Biochemist: The target is an XRE family transcriptional regulator from Aquificae, with this sequence: MFEEVFRKFIRLKGAFTMANALNTSEKAVYSWSMEEDSPFFRRNPLHRAVEVLDVLKRYSPELLYEVLSEIAERYGYRLEKLPAEEDIKLSKLLKEVSDVPQELIKAYEDGNLTEEEIEKVIKEIQEAQEVLAKKKAYLQWRLEQKKPIRLRRSLG

The starting minibinder is: MSREEAVEEMEEVFEAAIEILIAEGANSAEVVELIDNYIRAARQLLSGDDAERFVRRFEQLKRRVLS

Computed backbone of the complex, before any changes:
């Protein structure tokens, strides 16, 4: 995992650049760029970090979120948990879905359906679809907790 | 979007929502009230065979919730 990142960095900036920054040998940096089937292959520090993150995922998902959030923020990025950080409440789902028939009745009340009224109806339907999609993604994420991680990538 | 397309989208939203609400253990009385609101809207917005098809389908879903 990440061997290609080290290979690209060595090509662009040289192994000595990373070895010097990390106070390690160029030999170590080259070993991190090797294919897994090479006798010179060594697990790189990013791969070890992922192994630690896998332990956190299994035993303390809250600490995993903290670590990933701190790493992202350090480099000017924002972490968003997928499918969602919070479950959609059933009361919110009920409300958004219940608003659809009410807006349709309002738009057709006088029989004079304008372009603006059509746009409002479409928007209300899209809002309900968005909440449903978020809830569905959350439920799919729950099911994925019992499956290999590799299979999840093929669905995106 | 045509009227027919809007009603079709409404039907798809409703069916997806009902399956999720059942799976998540939503209160049966609230789910039935939601179904009844959609049936009421269908009778106001659709005519003839379209209204009856919609109502028939949703009455079947209500039976599933109550079973």
């Amino acid at each position: 995992m990440f061997e290609e990142v080290f290979r690209k960095f060595i090509r662009l900036k040289g192994a000595f650049t990373m070895a010097n920054a990390l106070n390690t040998s160029e030999k170590a940096v080259y070993s991190w760029s090797m294919e897994e089937d090479s006798p010179f292959f060594r697990r790189n520090p990013l791969h070890r970090a992922v192994e630690v993150l896998d332990v956190l995922k299994r035993y303390s998902p809250e600490l995993l979120y903290e670590v990933l959030s701190e790493i992202a923020e350090r480099y000017g990025y924002r972490l968003e948990k997928l499918p969602a950080e919070e479950d959609i409440k059933l009361s919110k789902l009920l409300k958004e879905v219940s608003d659809v028939p009410q807006e349709l009745i309002k738009a057709y009340e006088d029989g004079n359906l304008t372009e603006e009224e059509i746009e409002k109806v479409i928007k209300e339907i899209q809002e309900a679809q968005e909440v449903l999609a978020k809830k569905k993604a959350y439920l799919q994420w729950r099911l994925e907790q019992k499956k290999p991680i590799r299979l999840r990538r093929s669905l995106g | 979007m045509s009227r027919e397309e809007a009603v079709e989208e409404m039907e798809e939203v409703f069916e997806a929502a009902i399956e999720i609400l059942i799976a998540e253990g939503a209160n049966s009385a609230e789910v039935v009230e939601l179904i009844d609101n959609y049936i009421r809207a269908a009778r106001q917005l659709l005519s003839g065979d379209d209204a009856e098809r919609f109502v028939r389908r949703f009455e079947q879903l209500k039976r599933r919730v109550l079973s």

Structural biologist: Every structure and binding effect we discuss is predicted rather than measured.

Biochemist: Is the binder's L45Y mutant likely to gain or lose affinity?

Structural biologist: Likely to lose it. Leu45, in the binder's second helix, rests against target Leu104 and Tyr108. With tyrosine there, the binder cannot be placed reliably, perhaps because the bigger, more polar side chain fits that patch poorly. The starting sequence remains our working design.

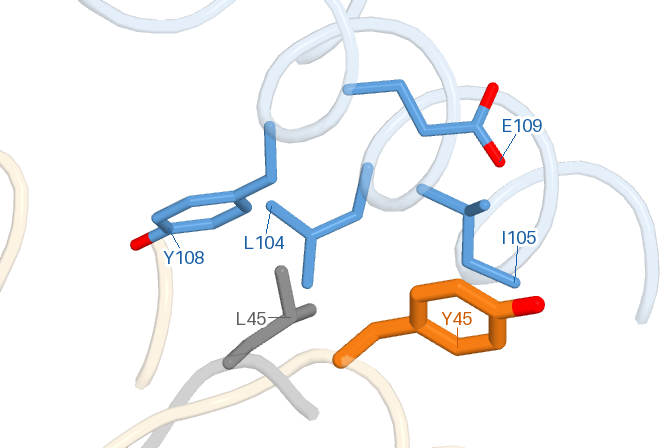
L45Y beside target Leu104, Ile105 and Tyr108, with the old side chain gray, the new one orange and target residues blue. Here and below, any dashes link polar atoms that lie close in one sampled model; the discussion ignores those that don't recur across predictions.

Biochemist: Do R3A, I22L and A41G together reinforce the interaction?

Structural biologist: No, they likely undermine it. Binder Arg3 lies against target Tyr108 and binder Ala41 against target Pro101 and Ile105, while Ile22 makes no lasting contact. The mutant's binding mode is uncertain. Trimming two contacting side chains could cost packing, and glycine can loosen a helix, but I can't single out one mutation.

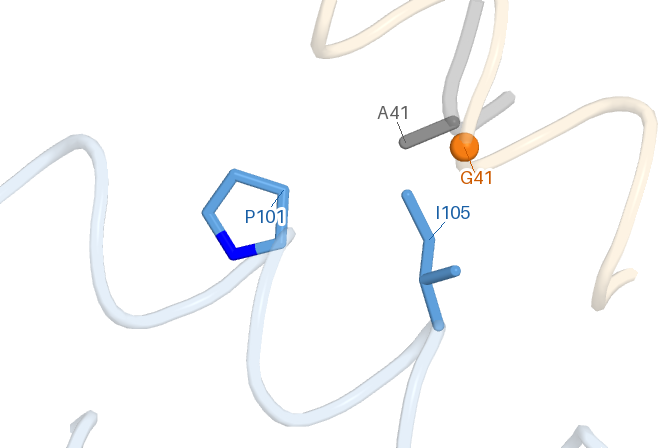
A41G with target Pro101 and Ile105.

Biochemist: Would V13F be worth keeping?

Structural biologist: No, predicted binding declines. Val13, in the binder's first helix, sits against target Gln129 and Leu132. No dependable complex emerges with phenylalanine, so I can only infer that a rigid aromatic ring is too bulky there.

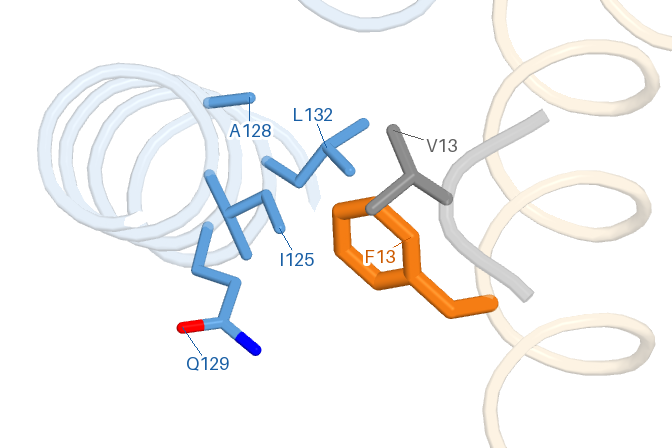
V13F among target Ile125, Ala128, Gln129 and Leu132.

Biochemist: What is the net effect of A23S?

Structural biologist: A predicted gain in binding, so it enters the working design. This first-helix position acquires a hydroxyl, but neither alanine nor serine consistently touches the target. Elsewhere, binder Val13 loses its packing with target Leu132, as does binder Glu24 with target Lys135. The contacts don't explain the gain.

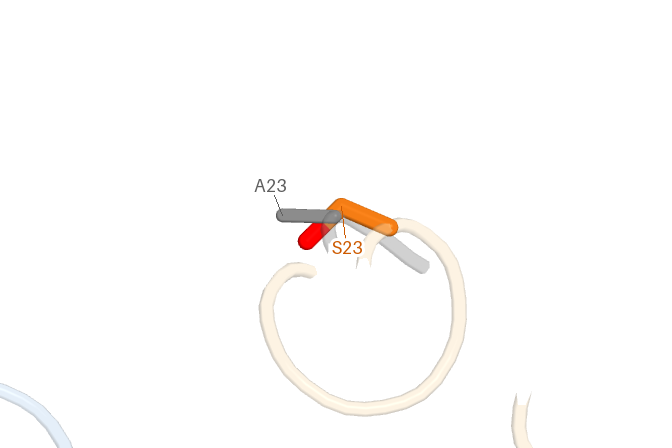
A23S, with no target residue near enough to draw.

Biochemist: Should affinity rise or fall with E4R?

Structural biologist: It is expected to fall, so Glu4 stays. The mutation reverses a charge early in the first helix, where neither side chain holds on to the target. Binder Val13 shifts from target Val97 to Gln129, binder Ile20 picks up target Leu93, and binder Met10 leaves target Pro101. That mixed exchange offers no clear cause.

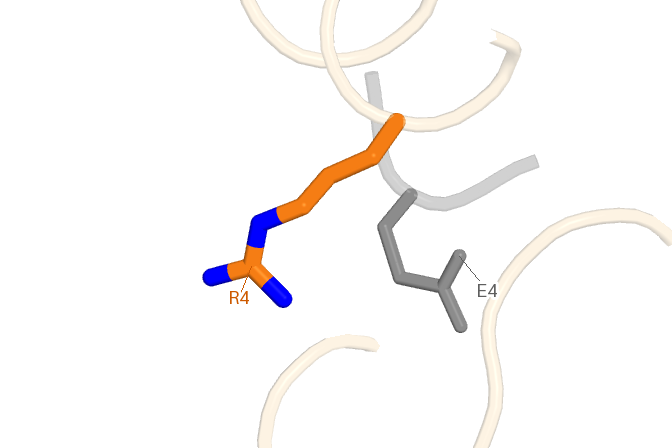
E4R, with no target residue close enough to show.

Biochemist: Is Y38H likely to strengthen the interaction?

Structural biologist: No, it likely weakens it greatly. Tyr38, in the binder's second helix, hydrogen-bonds to the backbone of target Val97 and lies against both Val97 and Pro101. With histidine, the binder has no convincing placement. Histidine can form hydrogen bonds too, but it is shorter and more polar, and probably cannot supply the same reach and packing.

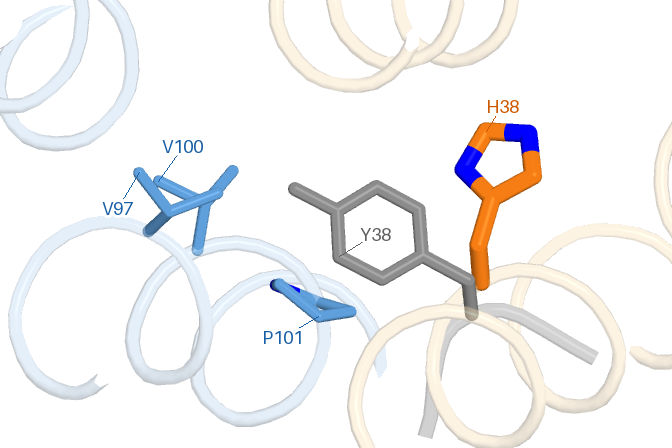
Y38H with target Val97, Val100 and Pro101.

Biochemist: Would adopting R3M help binding?

Structural biologist: No, modelled binding drops. Near the start of the first helix, Arg3 leans on target Tyr108, whereas methionine meets target Leu113 and Ile118. Binder Phe14 gains target Val97 and Val100, and binder Val13 trades target Val97 for Gln129. Meanwhile, binder Glu9 and Met10 lose their packing with target Ile125 and Pro101, respectively. The new hydrophobic contacts apparently don't repay what is given up.

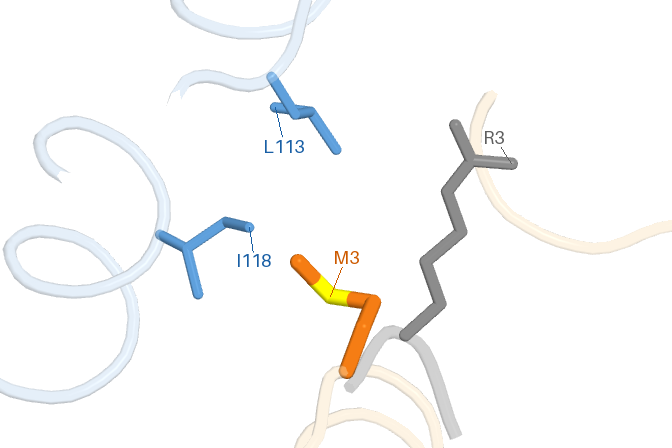
R3M near target Leu113 and Ile118, with the old binder overlaid on the new pose.

Biochemist: What do E12R, A16I and E24S add up to?

Structural biologist: A net loss in predicted binding. All lie in the binder's first helix, where Glu12 has no stable partner and Ala16 just grazes target Leu132. Binder Glu24 forms salt bridges with target Lys135 and Arg142 and contacts target Leu90 and Leu139. The mutant's position on the target is unclear. Serine cannot make those bridges, which is a plausible cause, though the other mutations may contribute.

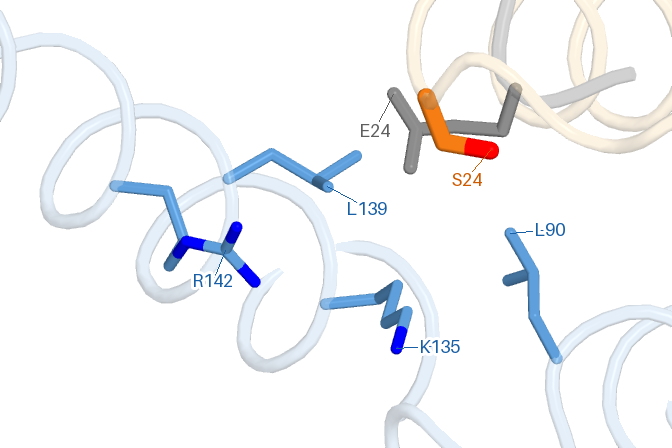
E24S with target Leu90, Lys135, Leu139 and Arg142.

Biochemist: How would you assess the affinity of the E24P mutant?

Structural biologist: Likely lower, so Glu24 stays. Proline keeps none of the glutamate's salt bridges or packing, and binder Met1 also comes away from target Ile122. Like serine, it removes an acid facing two basic target residues. It also lacks the backbone amide hydrogen that helices use, so either charge or shape could matter.

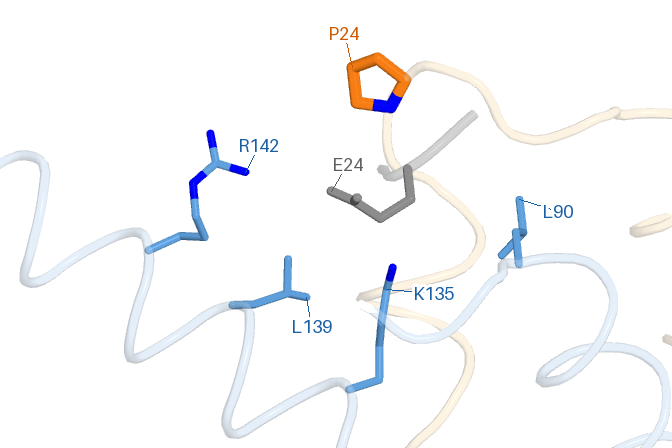
E24P with target Leu90, Lys135, Leu139 and Arg142.

Biochemist: Does F14L reinforce the interaction?

Structural biologist: Yes, the predicted gain is large, and it joins A23S in the working design. Neither residue at this first-helix position makes persistent contact with the target. Binder Glu24 regains packing with target Lys135 while binder Glu30 loses target Leu94, which hardly explains so large an effect. Leucine might let the binder's own helices settle together better, but that is conjecture.

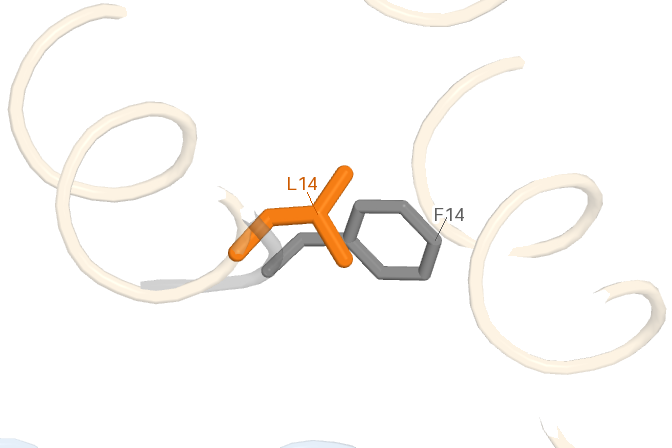
F14L, with no target residue within drawing range.

Biochemist: If N37S were adopted, would it earn its place?

Structural biologist: No, computed binding declines sharply. Asn37, in the binder's second helix, only brushes target Pro101, yet the serine mutant has no well-defined bound arrangement. The shorter side chain may leave that edge uncovered, but so light a contact doesn't account for the size of the loss.

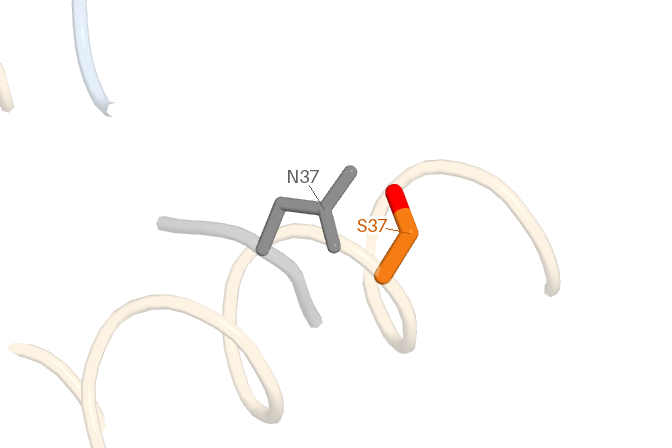
N37S, with no target residue near enough to appear.

Biochemist: Where does L34K leave binding, on balance?

Structural biologist: At a large predicted loss. Leu34, also in the binder's second helix, nestles against target Val97 and Ser98. The lysine mutant yields no trustworthy complex. Covering a valine suits leucine, whereas lysine would presumably have to shed water from its charged tip to fit there.

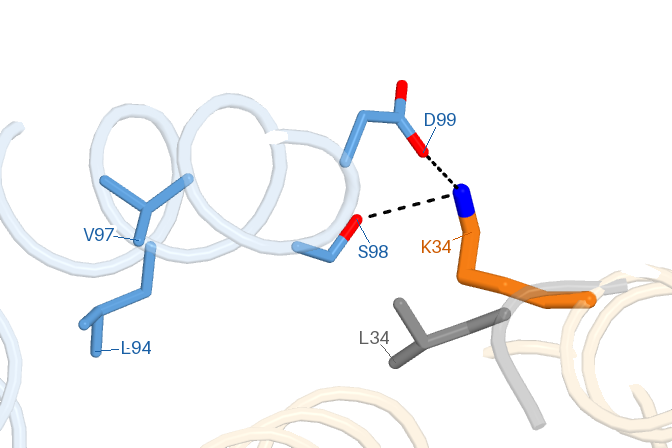
L34K with target Leu94, Val97, Ser98 and Asp99.

Biochemist: Does a mutant with A6I, V13I and A42V stand to gain or lose affinity?

Structural biologist: It is likely to gain, and all three are carried forward. Binder Val13 contacts only target Val97 at this stage, while Ile13 also reaches target Ile125, Ala128, Gln129 and Leu132. Earlier in that helix, Ala6 sits against target Leu104 and Tyr108, whereas Ile6 skims target Ile118, Val121 and Ile125. Position 42, in the second helix, has no regular target contact either way.

Elsewhere, binder Glu9 gains a hydrogen bond to target Gln129, binder Glu30 recovers target Leu94, and binder Ala16 replaces Ala17 against target Leu132. Binder Met1 loses a backbone hydrogen bond to target Tyr108, and binder Met10 leaves target Pro101. Isoleucine at 13 may fill space that phenylalanine overfills, but no mutant isolates its contribution.

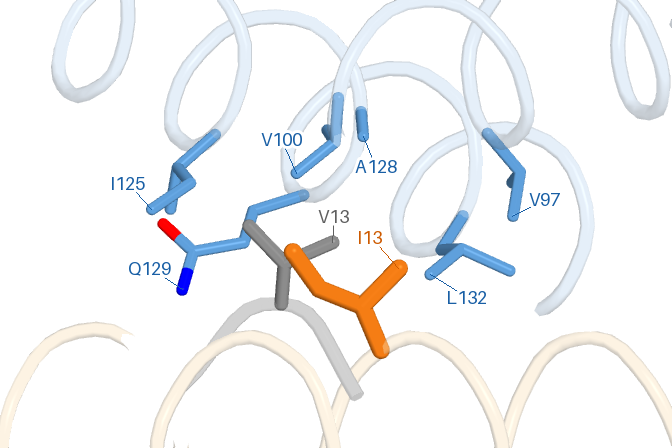
V13I among target Val97, Ile125, Ala128, Gln129 and Leu132.

Biochemist: Are E9Y, E19R and A26S likely to reinforce the interaction?

Structural biologist: No, they likely leave it about as it is, and they aren't kept. In the binder's first helix, Tyr9 retains the glutamate's contact with target Ile125 but lacks its hydrogen bond to target Gln129. Binder Glu19 has no fixed partner, and arginine there brings a positive charge near target Lys136. In the following loop, alanine and serine at 26 both lightly touch target Leu90. The apparent costs are presumably small or offset.

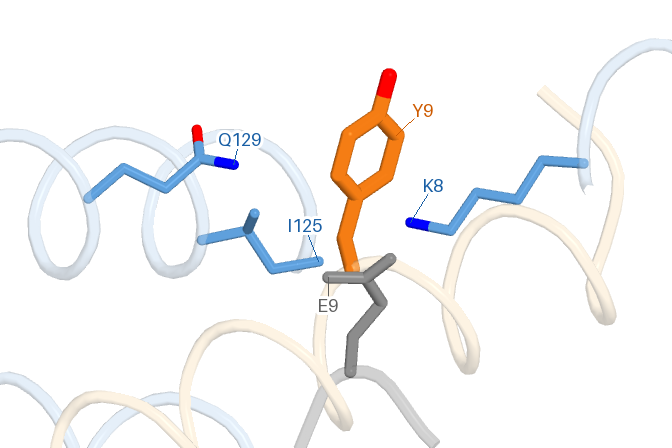
E9Y with target Lys8, Ile125 and Gln129.

Biochemist: Would I22W, Y38L and R64S be worth adopting?

Structural biologist: No, predicted binding falls steeply. Binder positions 22 and 64, in the first and third helices, don't engage the target before or after. Leu38 loses the tyrosine's hydrogen bond and packing with target Val97 and scarcely reaches target Pro101. Binder Leu21 takes over target Leu90 from Glu24, which gains packing and a salt bridge with target Lys135, and binder Ala16 loses target Leu132. Given Y38H, I suspect the missing tyrosine, though this mutant can't separate the three.

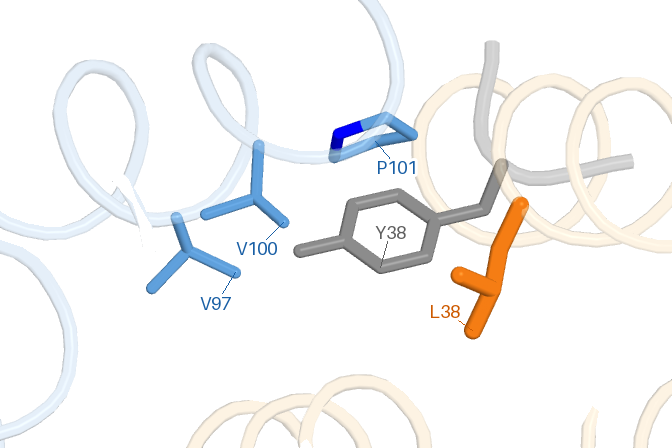
Y38L with target Val97, Val100 and Pro101.

Biochemist: What is the net effect of E19D on the working design?

Structural biologist: Essentially none is predicted, so Glu19 stays. Aspartate keeps the negative charge on a shorter side chain, and neither forms a lasting target contact from this first-helix position.

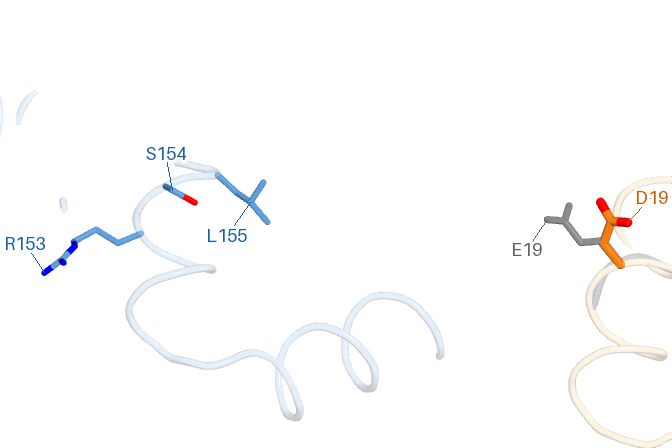
E19D with target Arg153, Ser154 and Leu155.

Biochemist: Which design comes out best overall?

Structural biologist: The one carrying A6I, V13I, F14L, A23S and A42V. It is predicted to bind far better than the start, with a confidently modelled interface. Its sequence is: MSREEIVEEMEEILEAAIEILISEGANSAEVVELIDNYIRAVRQLLSGDDAERFVRRFEQLKRRVLS

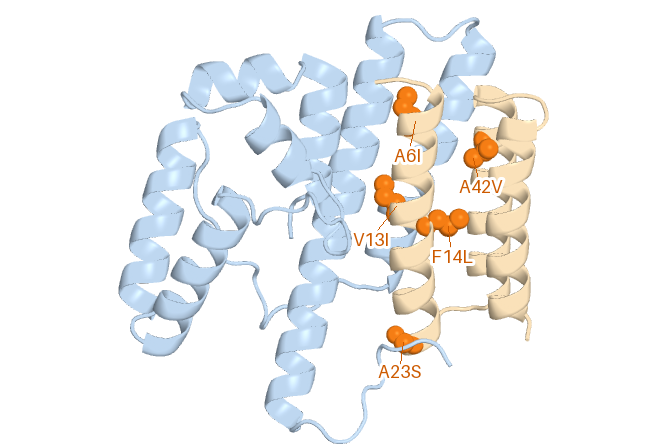
The final complex, with the target pale blue, the binder pale orange and side chains that differ from the start as orange spheres.

Biochemist: So what does this target want from a binder?

Structural biologist: The predictions favor two helices presenting a largely hydrophobic face to the target's helices. On the binder's first helix, that means Met10 against target Val100 and Leu104, a branched aliphatic residue such as Ile13 among target Val97, Ile125 and Leu132, and Ile20 against target Leu93 and Leu139. On the second, they favor Leu34 over target Val97, Ala41 by target Pro101, Leu45 against target Leu104, and especially Tyr38, which both covers target Val97 and hydrogen-bonds to its backbone.

At the ends of that face, they favor binder Arg3 beside target Tyr108, now hydrogen-bonded to it, and an acidic Glu24 facing target Lys135 and Arg142. Binder positions 9 and 19 look more tolerant. Leu14 and Ser23 improve predicted binding without steady target contact, so positions outside the interface deserve attention too.

The predictions argue against phenylalanine at 13, tyrosine at 45, lysine at 34 and serine at 37, against reversing the charge at 4, and against giving up Arg3, Glu24 or Tyr38.